The starting design was a nanobody directed at a class I SAM-dependent methyltransferase from Methylorubrum. All structures and binding changes described here were predicted by computation, and none was observed in an experiment.

Target sequence: MSDRFSHSGRDYKLILKDIHDFMQPKTYLEIGTREGYTLALASCDSIAVDPFFVIEGNPVGKRKKTFYFQTTSDDFFKNNDPELVLKDKLDFCFLDGLHEWETLLRDFIDTEKCCNKNSIIAVHDCFPSDAAMASRADNGGWWTGDVWKLIPVLKQYRPDLNLFMIDAPPTGLLLITNLNPGSKKLGDEYFSIVQEWRDIELANYGLDKLFSDAQLIPTSSIERREDMSRYFWIS

Starting nanobody: QVQLQESGGGLVQPGGSLRLSCAASGSTSNINIVGWYRQPPGKQREWVATIFLNGTKRYADSVKGRFAISRDNAKNTVYLQMNDLKPEDTAVYYCNAFAGGKESWGQGTQVTVSS

This is the structural model for those sequences.
């Protein structure tokens, strides 16, 4: 149905867990940690960023080092260099902050600069089940905001990136690979991109078009470590 | 909706070369990820190579440096150039494609490397 899509695979936290377990990143960055449920999946040295942590459970987990920054992502990147904090580039990143796409775009730009070509940037909420879920304002119910705009923007301005849509409930999981930390394309054109996309609504853009903008991988095709290595780089 | 047909298999001597073709037909506009797999006699099917929408490529360690995957979008065809073939490369080779999240497999083409 072009007006609605249901993600039918394994939950996105299971996919994140598989990435941590199978790909064994040495460093991890998370934006939007909040309760720490996805941070708890990480076993490597990690940075967690959230303006208002409400951590549940063991804040250290199995990690030797966890660096908590209670600040906005913009202020985090303005005042800190993740590579200096972790003493290495970022291998795996999860972006799950504000449901406003301009903030997500800046988070991606800033995060990619600190990655390797083979690093994975995961983004939550980019594949809403219907247009109502994707409104800019939180109108109640299940809400993703307008972060879906990241996908067509990246397709248009960064066709060098691999964009994978993992069919994982509740709202899909975007994995971005083949990174280019030296690219200035998005940063140089940031304001014109924001102006161009400001008034575009998902209802008019089209759910089917959004889902064609990325390379869809069903979760059943990535259940084992060797399945992951077929589609994603491992360092 | 996507139909895949492999061709180019055959009998070749060790050290020889073959080029496999995977021609796609049907609703081909949404083909994203194309891969080659092989099933050796009496063994499980194993991954060989993948080409992504943006043209980047991945290879299994056993074929890296000897095999090359490529794509001709005008012909809706993906190729597997196999060089320096060895007896252990003997298998039925299958192409596989994702189009709109739906996985399609070809019927396979036999490659036999024998002296």
């Amino acid at each position: 149905m072009s007006d609605r899509f249901s993600h039918s695979g394994r939950d996105y936290k299971l996919i994140l867990k598989d990435i941590h377990d199978f790909m064994q990143p040495k460093t991890y960055l998370e934006i939007g940690t909040r309760e720490g449920y996805t941070l708890a999946l990480a076993s490597c040295d990690s940075i967690a960023v959230d303006p208002f942590f409400v951590i549940e459970g063991n804040p250290v987990g199995k990690r030797k080092k966890t660096f908590y920054f209670q600040t906005t992502s913009d202020d985090f990147f303005k005042n800190n260099d993740p590579e200096l904090v972790l003493k290495d580039k970022l291998d795996f990143c999860f972006l799950d902050g504000l449901h406003e796409w301009e903030t997500l775009l800046r988070d991606f730009i800033d995060t990619e600069k600190c990655c390797n070509k083979n690093s994975i940037i995961a983004v939550h909420d980019c594949f809403p089940s219907d247009a109502a879920m994707a409104s800019r304002a939180d109108n109640g119910g299940w809400w993703t905001g307008d972060v879906w705009k990241l996908i067509p923007v990246l397709k248009q301005y960064r066709p060098d990136l691999n964009l994978f849509m993992i069919d994982a409930p509740p709202t899909g999981l975007l994995l971005i690979t083949n990174l280019n930390p030296g690219s200035k394309k998005l940063g140089d054109e940031y304001f014109s991109i924001v102006q161009e996309w400001r008034d575009i609504e998902l209802a008019n853009y089209g759910l089917d078009k959004l889902f064609s903008d990325a390379q869809l991988i069903p979760t059943s095709s990535i259940e084992r470590r060797e399945d992951m290595s077929r589609y994603f780089w491992i360092s | 909706q996507v139909q895949l047909q492999e061709s180019g298999g055959g009998l070749v001597q060790p050290g020889g070369s073959l080029r496999l073709s995977c021609a796609a037909s049907g609703s081909t506009s949404n083909i994203n990820i194309v891969g080659w797999y092989r099933q050796p006699p009496g063994k499980q099917r194993e991954w060989v190579a993948t080409i992504f929408l943006n043209g980047t490529k991945r290879y299994a360690d056993s074929v890296k440096g000897r095999f090359a995957i490529s794509r001709d979008n005008a012909k809706n065809t993906v190729y597997l150039q196999m060089n320096d073939l060895k007896p252990e490369d003997t298998a039925v080779y299958y192409c596989n494609a994702f189009a709109g999240g739906k996985e399609s497999w070809g019927q396979g083409t036999q490659v036999t490397v024998s002296s």

Residues were numbered sequentially along each chain, without an antibody scheme. The nanobody's I33 (CDR1) and F52 (CDR2) rested on the target's aromatic residues F164 and Y231. In CDR2, N54, T56 and R58 hydrogen-bonded to the target around N162 and S229. Framework residues Y37 and W47 lay against target R230, and F98 in CDR3 met target P218 and Y231. Each variant was compared with its parent sequence, the best design up to that point.

## Variant 1: N54->P/G101->A

Binder N54 hydrogen-bonded to target N162 and the D160 backbone, while G101 in CDR3 grazed target L216 and P218. The variant ranked far worse and could not be placed reliably on the target. Proline lacks asparagine's hydrogen-bonding amide, a possible cause, although the substitutions were not separated.

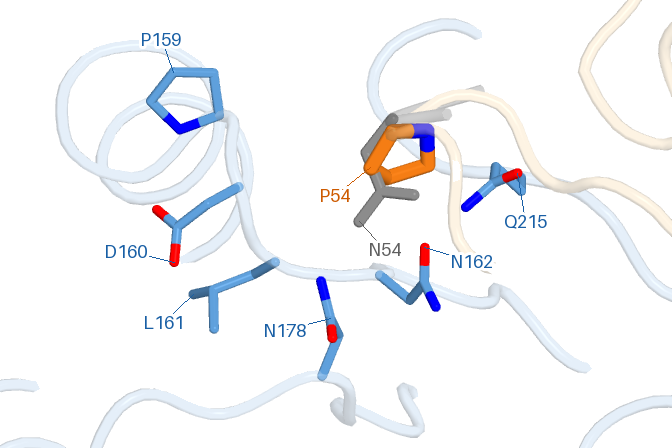
N54->P is shown near target P159, D160, L161 and N162, with the old side chain gray, the new one orange and target residues blue. Throughout, dashed lines are the polar contacts of just the one model drawn; the discussion ignores those that don't recur across predictions.

## Variant 2: N30->S/V34->A

Neither CDR1 residue touched the target consistently. Predicted affinity was higher, and the variant became the parent sequence. S30 and A34 also made no lasting contact, so direct interactions did not explain the gain.

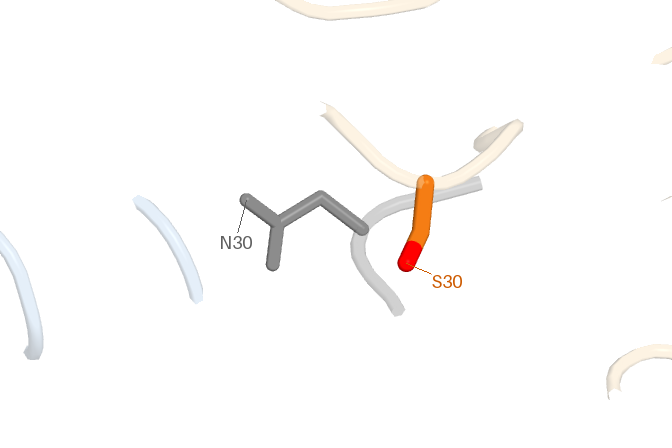
N30->S is shown with no target residue near enough to draw.

## Variant 3: N54->D/R58->L

Binder N54 bonded to target N162 and the backbone of P159, D160 and L161. Binder R58 bonded to the backbone of target S229 and F232 and lay against Y231 and F232. The pair was predicted to be severely damaging, and no dependable binding geometry emerged. Neither new side chain can donate hydrogen bonds to backbone carbonyls, so either could have contributed.

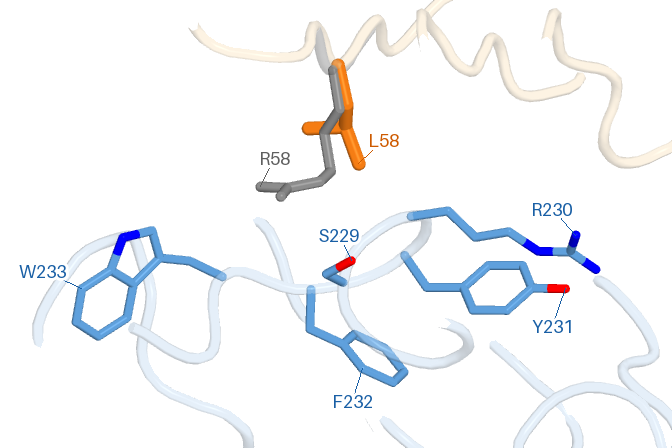
R58->L is overlaid on the earlier design's pose beside target S229, Y231 and F232.

## Variant 4: R58->V/G100->V

Binder R58 held the target backbone at S229 and F232, whereas G100 in CDR3 had no regular partner. This variant ranked much worse, with its placement uncertain. Valine lacks arginine's reach and polarity, though stiffening CDR3 at position 100 may also have mattered.

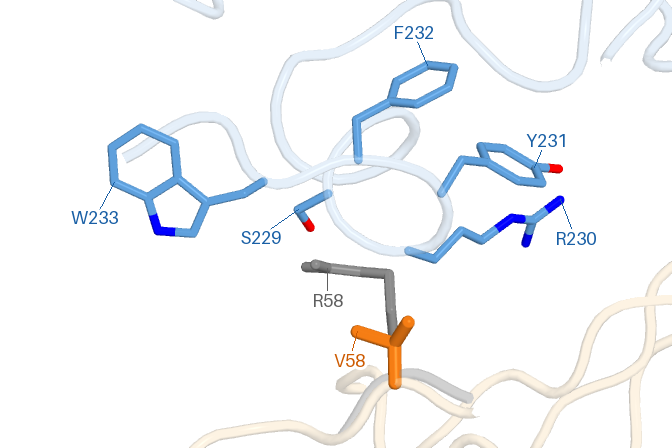
R58->V is overlaid on the earlier design's pose near target S229 through W233.

## Variant 5: G101->W

Binder G101 only brushed target L216 and P218. The substitution was predicted to be advantageous and was carried forward. W101 packed against target F5, M165, I166, D167, F211, L216, I217 and P218. Its large ring probably buried a mostly nonpolar surface that glycine had left uncovered.

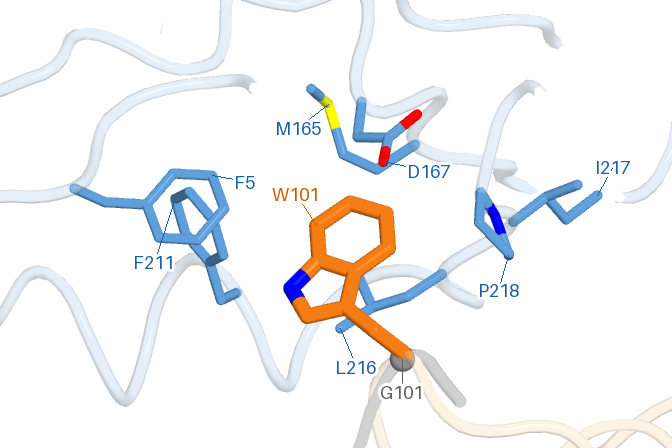
G101->W is shown with target F5, M165, D167, F211 and L216 through P218.

## Variant 6: F52->Y/R58->S

Binder F52 contacted target N162, F164, Q215 and Y231, and binder R58 engaged target S229, Y231 and F232. Predicted affinity was far lower, and no reliable complex was obtained. The tyrosine hydroxyl may have been hard to accommodate, or serine too short to replace arginine's bonds.

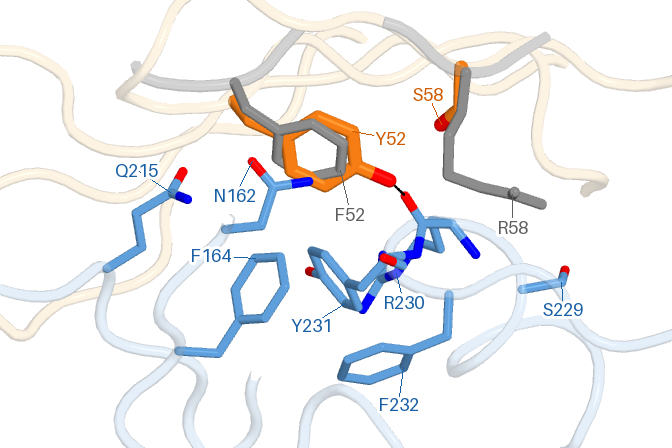
F52->Y/R58->S is shown with target N162, F164, Q215 and S229 through F232.

## Variant 7: F98->I/W101->F

Binder F98 touched target P218 and Y231, while W101 covered the target patch around M165 and L216. The variant ranked better and replaced the parent sequence. I98 retained target P218, F101 met target F5, M165, D167, L216 and I217, and binder N96 gained a hydrogen bond to target R230. The smaller side chains may have let CDR3 settle more comfortably, but neither could be credited alone.

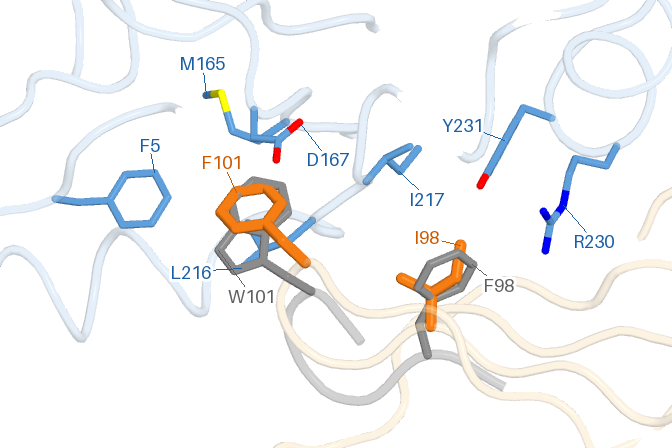
F98->I/W101->F is shown with target F5, M165, D167, L216, I217, R230 and Y231.

## Variant 8: I33->F/I98->F

Binder I33 sat against target F164, Q215, I217 and Y231, and binder I98 against target P218. The combination was predicted to be highly damaging. F33 lacked the contact with target F164, although F98 added target S221 and F101 reached target P218. The extra contacts apparently did not offset a poorer fit of the bulkier rings.

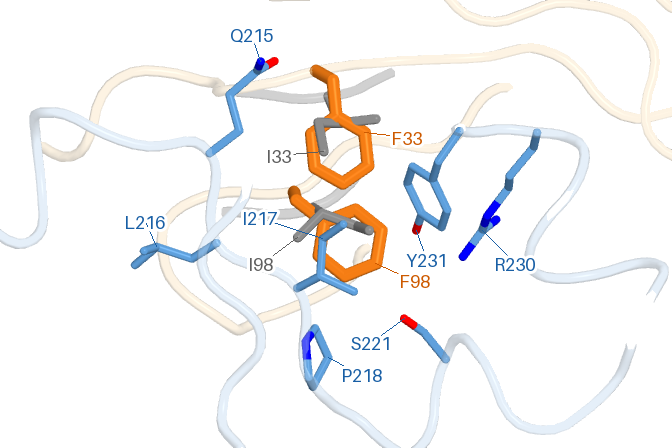
I33->F/I98->F is shown beside target Q215, I217, P218, S221 and Y231.

## Variant 9: F52->D/T56->S

Binder F52 rested on target N162, F164 and Y231, and binder T56 hydrogen-bonded to the same N162. The variant ranked far below the parent sequence and had no well-defined orientation. A charge placed against aromatic surface was a plausible cause, though the serine's share remained unknown.

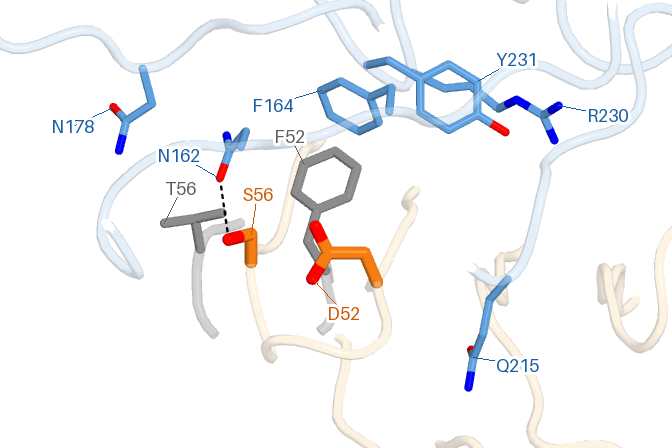
F52->D/T56->S is shown near target N162, F164, Q215 and Y231.

## Variant 10: N54->Q

Binder N54 bonded to target N162 and the backbone of D160 and L161. With glutamine, predicted affinity was lower. Q54 bonded to target Q215 instead, and binder T50 lost its bond to the target R230 backbone. Because both residues carry an amide, the result suggested that side-chain length mattered in reaching this target loop.

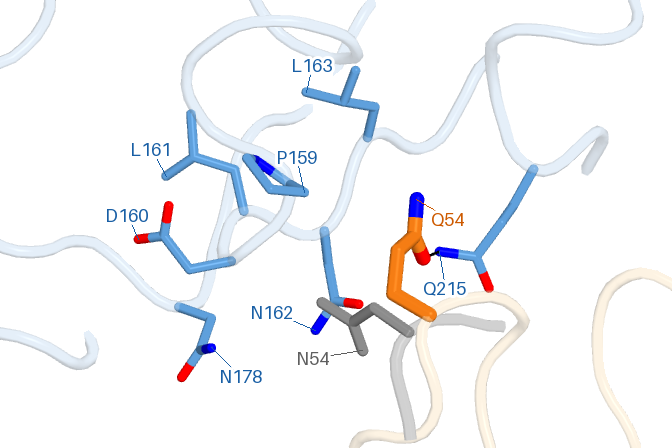
N54->Q is shown with target D160, L161, N162 and Q215.

## Variant 11: K57->T

K57 in the binder's CDR2 made no persistent target contact. Threonine was predicted to be tolerated, ranking about the same, and the parent sequence kept K57. T57 likewise stayed clear of the target, consistent with a position that contributed little to the interface.

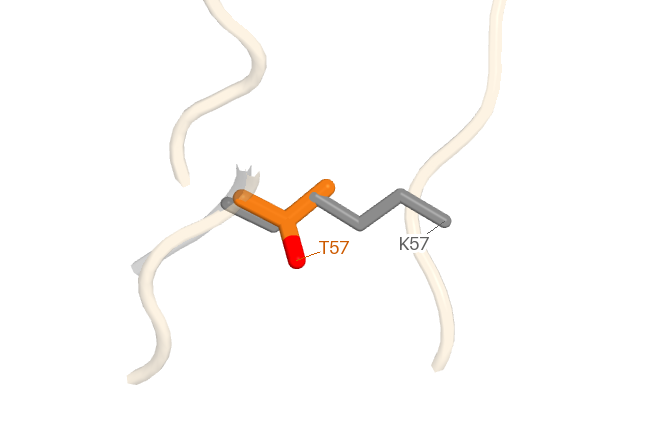
K57->T is shown with no target residue within drawing distance.

## Variant 12: N32->A/G100->L

N32 in CDR1 lay against target Q215, and binder G100 skimmed target L216. The pair was predicted to be advantageous, and both substitutions were kept. A32 still touched Q215, while L100 made only glancing contact with target F211 and L216. Binder F101 gained a backbone-to-backbone hydrogen bond with L216, and target I217 exchanged binder I33 for I98 as a partner. The benefit may therefore have come from a subtle reseating of the loops.

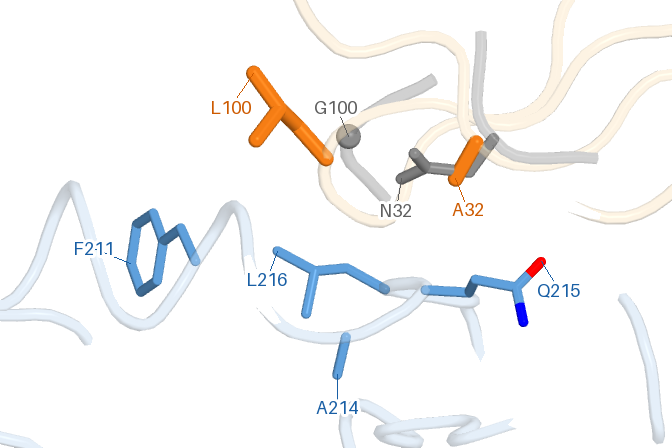
N32->A/G100->L is shown with target F211, A214, Q215 and L216.

## Variant 13: I33->N/F101->G

Binder I33 contacted target F164, Q215 and Y231, while F101 nestled among target F5, F127, M165, D167, L216 and I217. Predicted affinity was much lower. N33 only grazed Q215 and Y231, G101 had no stable contact, and the nanobody shifted, with its F52 and L53 losing target Q215. Removing nonpolar bulk from both loops probably loosened the wider interface.

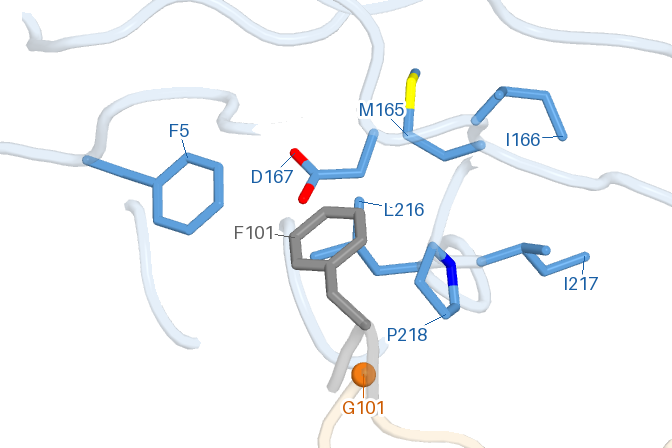
F101->G is shown with target F5, M165, D167, L216 and I217.

## Variant 14: R58->L/F101->G

Binder R58 bonded to the backbone of target S229 and F232, and F101 combined ring packing with its backbone bond to target L216. This pair ranked far worse. L58 kept only contact with target Y231, and G101 only the L216 bond. That bond seemed insufficient to make up for the lost side-chain interactions.

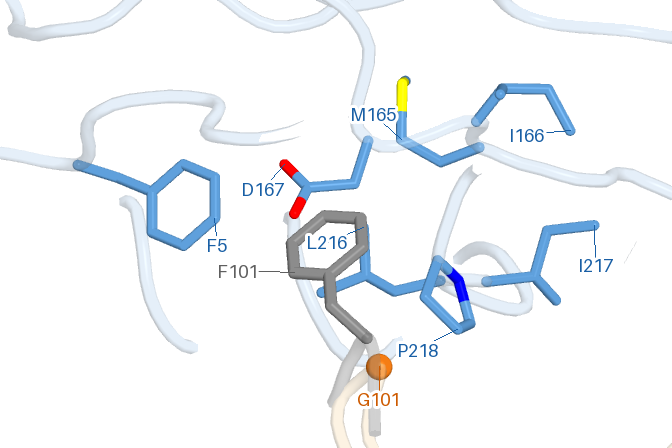
F101->G is shown near target F5, M165 through D167 and L216 through P218.

## Variant 15: I33->F

Binder I33 was seated against target F164, Q215 and Y231. The substitution alone was predicted to be strongly damaging. F33 contacted target I217, R230 and Y231, giving up F164 and Q215, and binder A32 also lost Q215. The ring was probably too bulky for isoleucine's site, in agreement with variant 8.

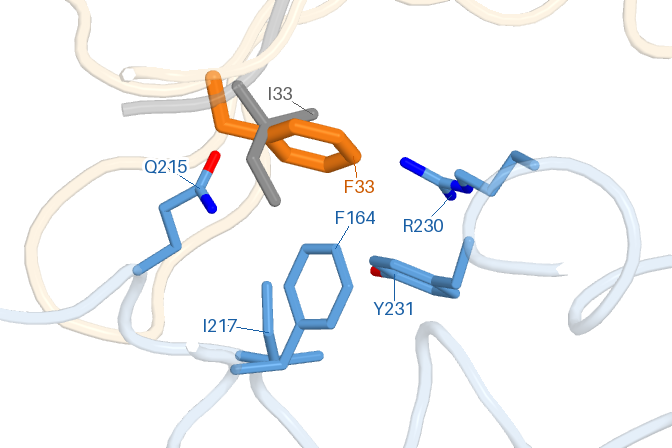
I33->F is shown among target F164, Q215, I217, R230 and Y231.

## Variant 16: F52->H/F101->H

Binder F52 touched target N162, F164, Q215 and Y231, and F101 occupied the target patch around F5 and M165. Predicted affinity was far lower. H52 retained only target F164, and H101 met only target F211 and L216. Binder I33 and L53 lost target Q215, although binder R58 and E103 picked up target W233 and S221, respectively. Histidine was probably too small or polar at one or both sites.

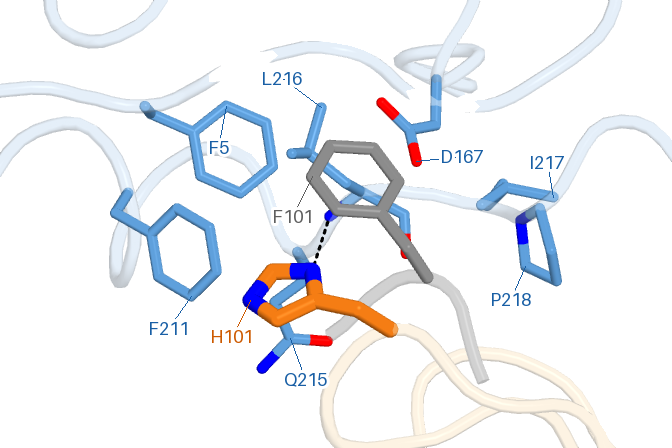
F101->H is shown with target F5, D167, F211, L216 and I217.

## The best-ranked design

Variant 12 was the best overall and ranked far better than the starting design, with a confidently predicted interface. It carried N30->S/N32->A/V34->A/F98->I/G100->L/G101->F.

Final sequence: QVQLQESGGGLVQPGGSLRLSCAASGSTSSIAIAGWYRQPPGKQREWVATIFLNGTKRYADSVKGRFAISRDNAKNTVYLQMNDLKPEDTAVYYCNAIALFKESWGQGTQVTVSS

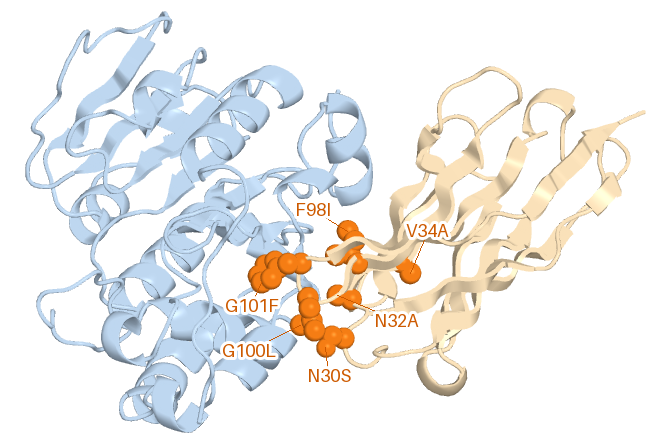
The whole final complex is shown with the target pale blue, the binder pale orange and side chains differing from the start as orange spheres.

The predictions favored nonpolar packing on two target surfaces. Binder I33 and F52 covered target F164, Q215 and Y231, while a hydrophobic aromatic residue at binder position 101, phenylalanine when paired with I98, covered target F5, M165, L216 and I217. Hydrogen bonds flanked this packing: the short amide of binder N54 met the target backbone from P159 to L161, and the long R58 reached it at S229 and F232. Binder Y37, W47, N96 and E103 surrounded target R230, the last through a salt bridge, but were not varied.

The predictions most directly disfavored phenylalanine at binder position 33 and the longer glutamine at 54. From paired substitutions, and so less certainly, they also argued against polar replacements for I33, F52 or F101, against proline or aspartate at 54, and against shortening R58.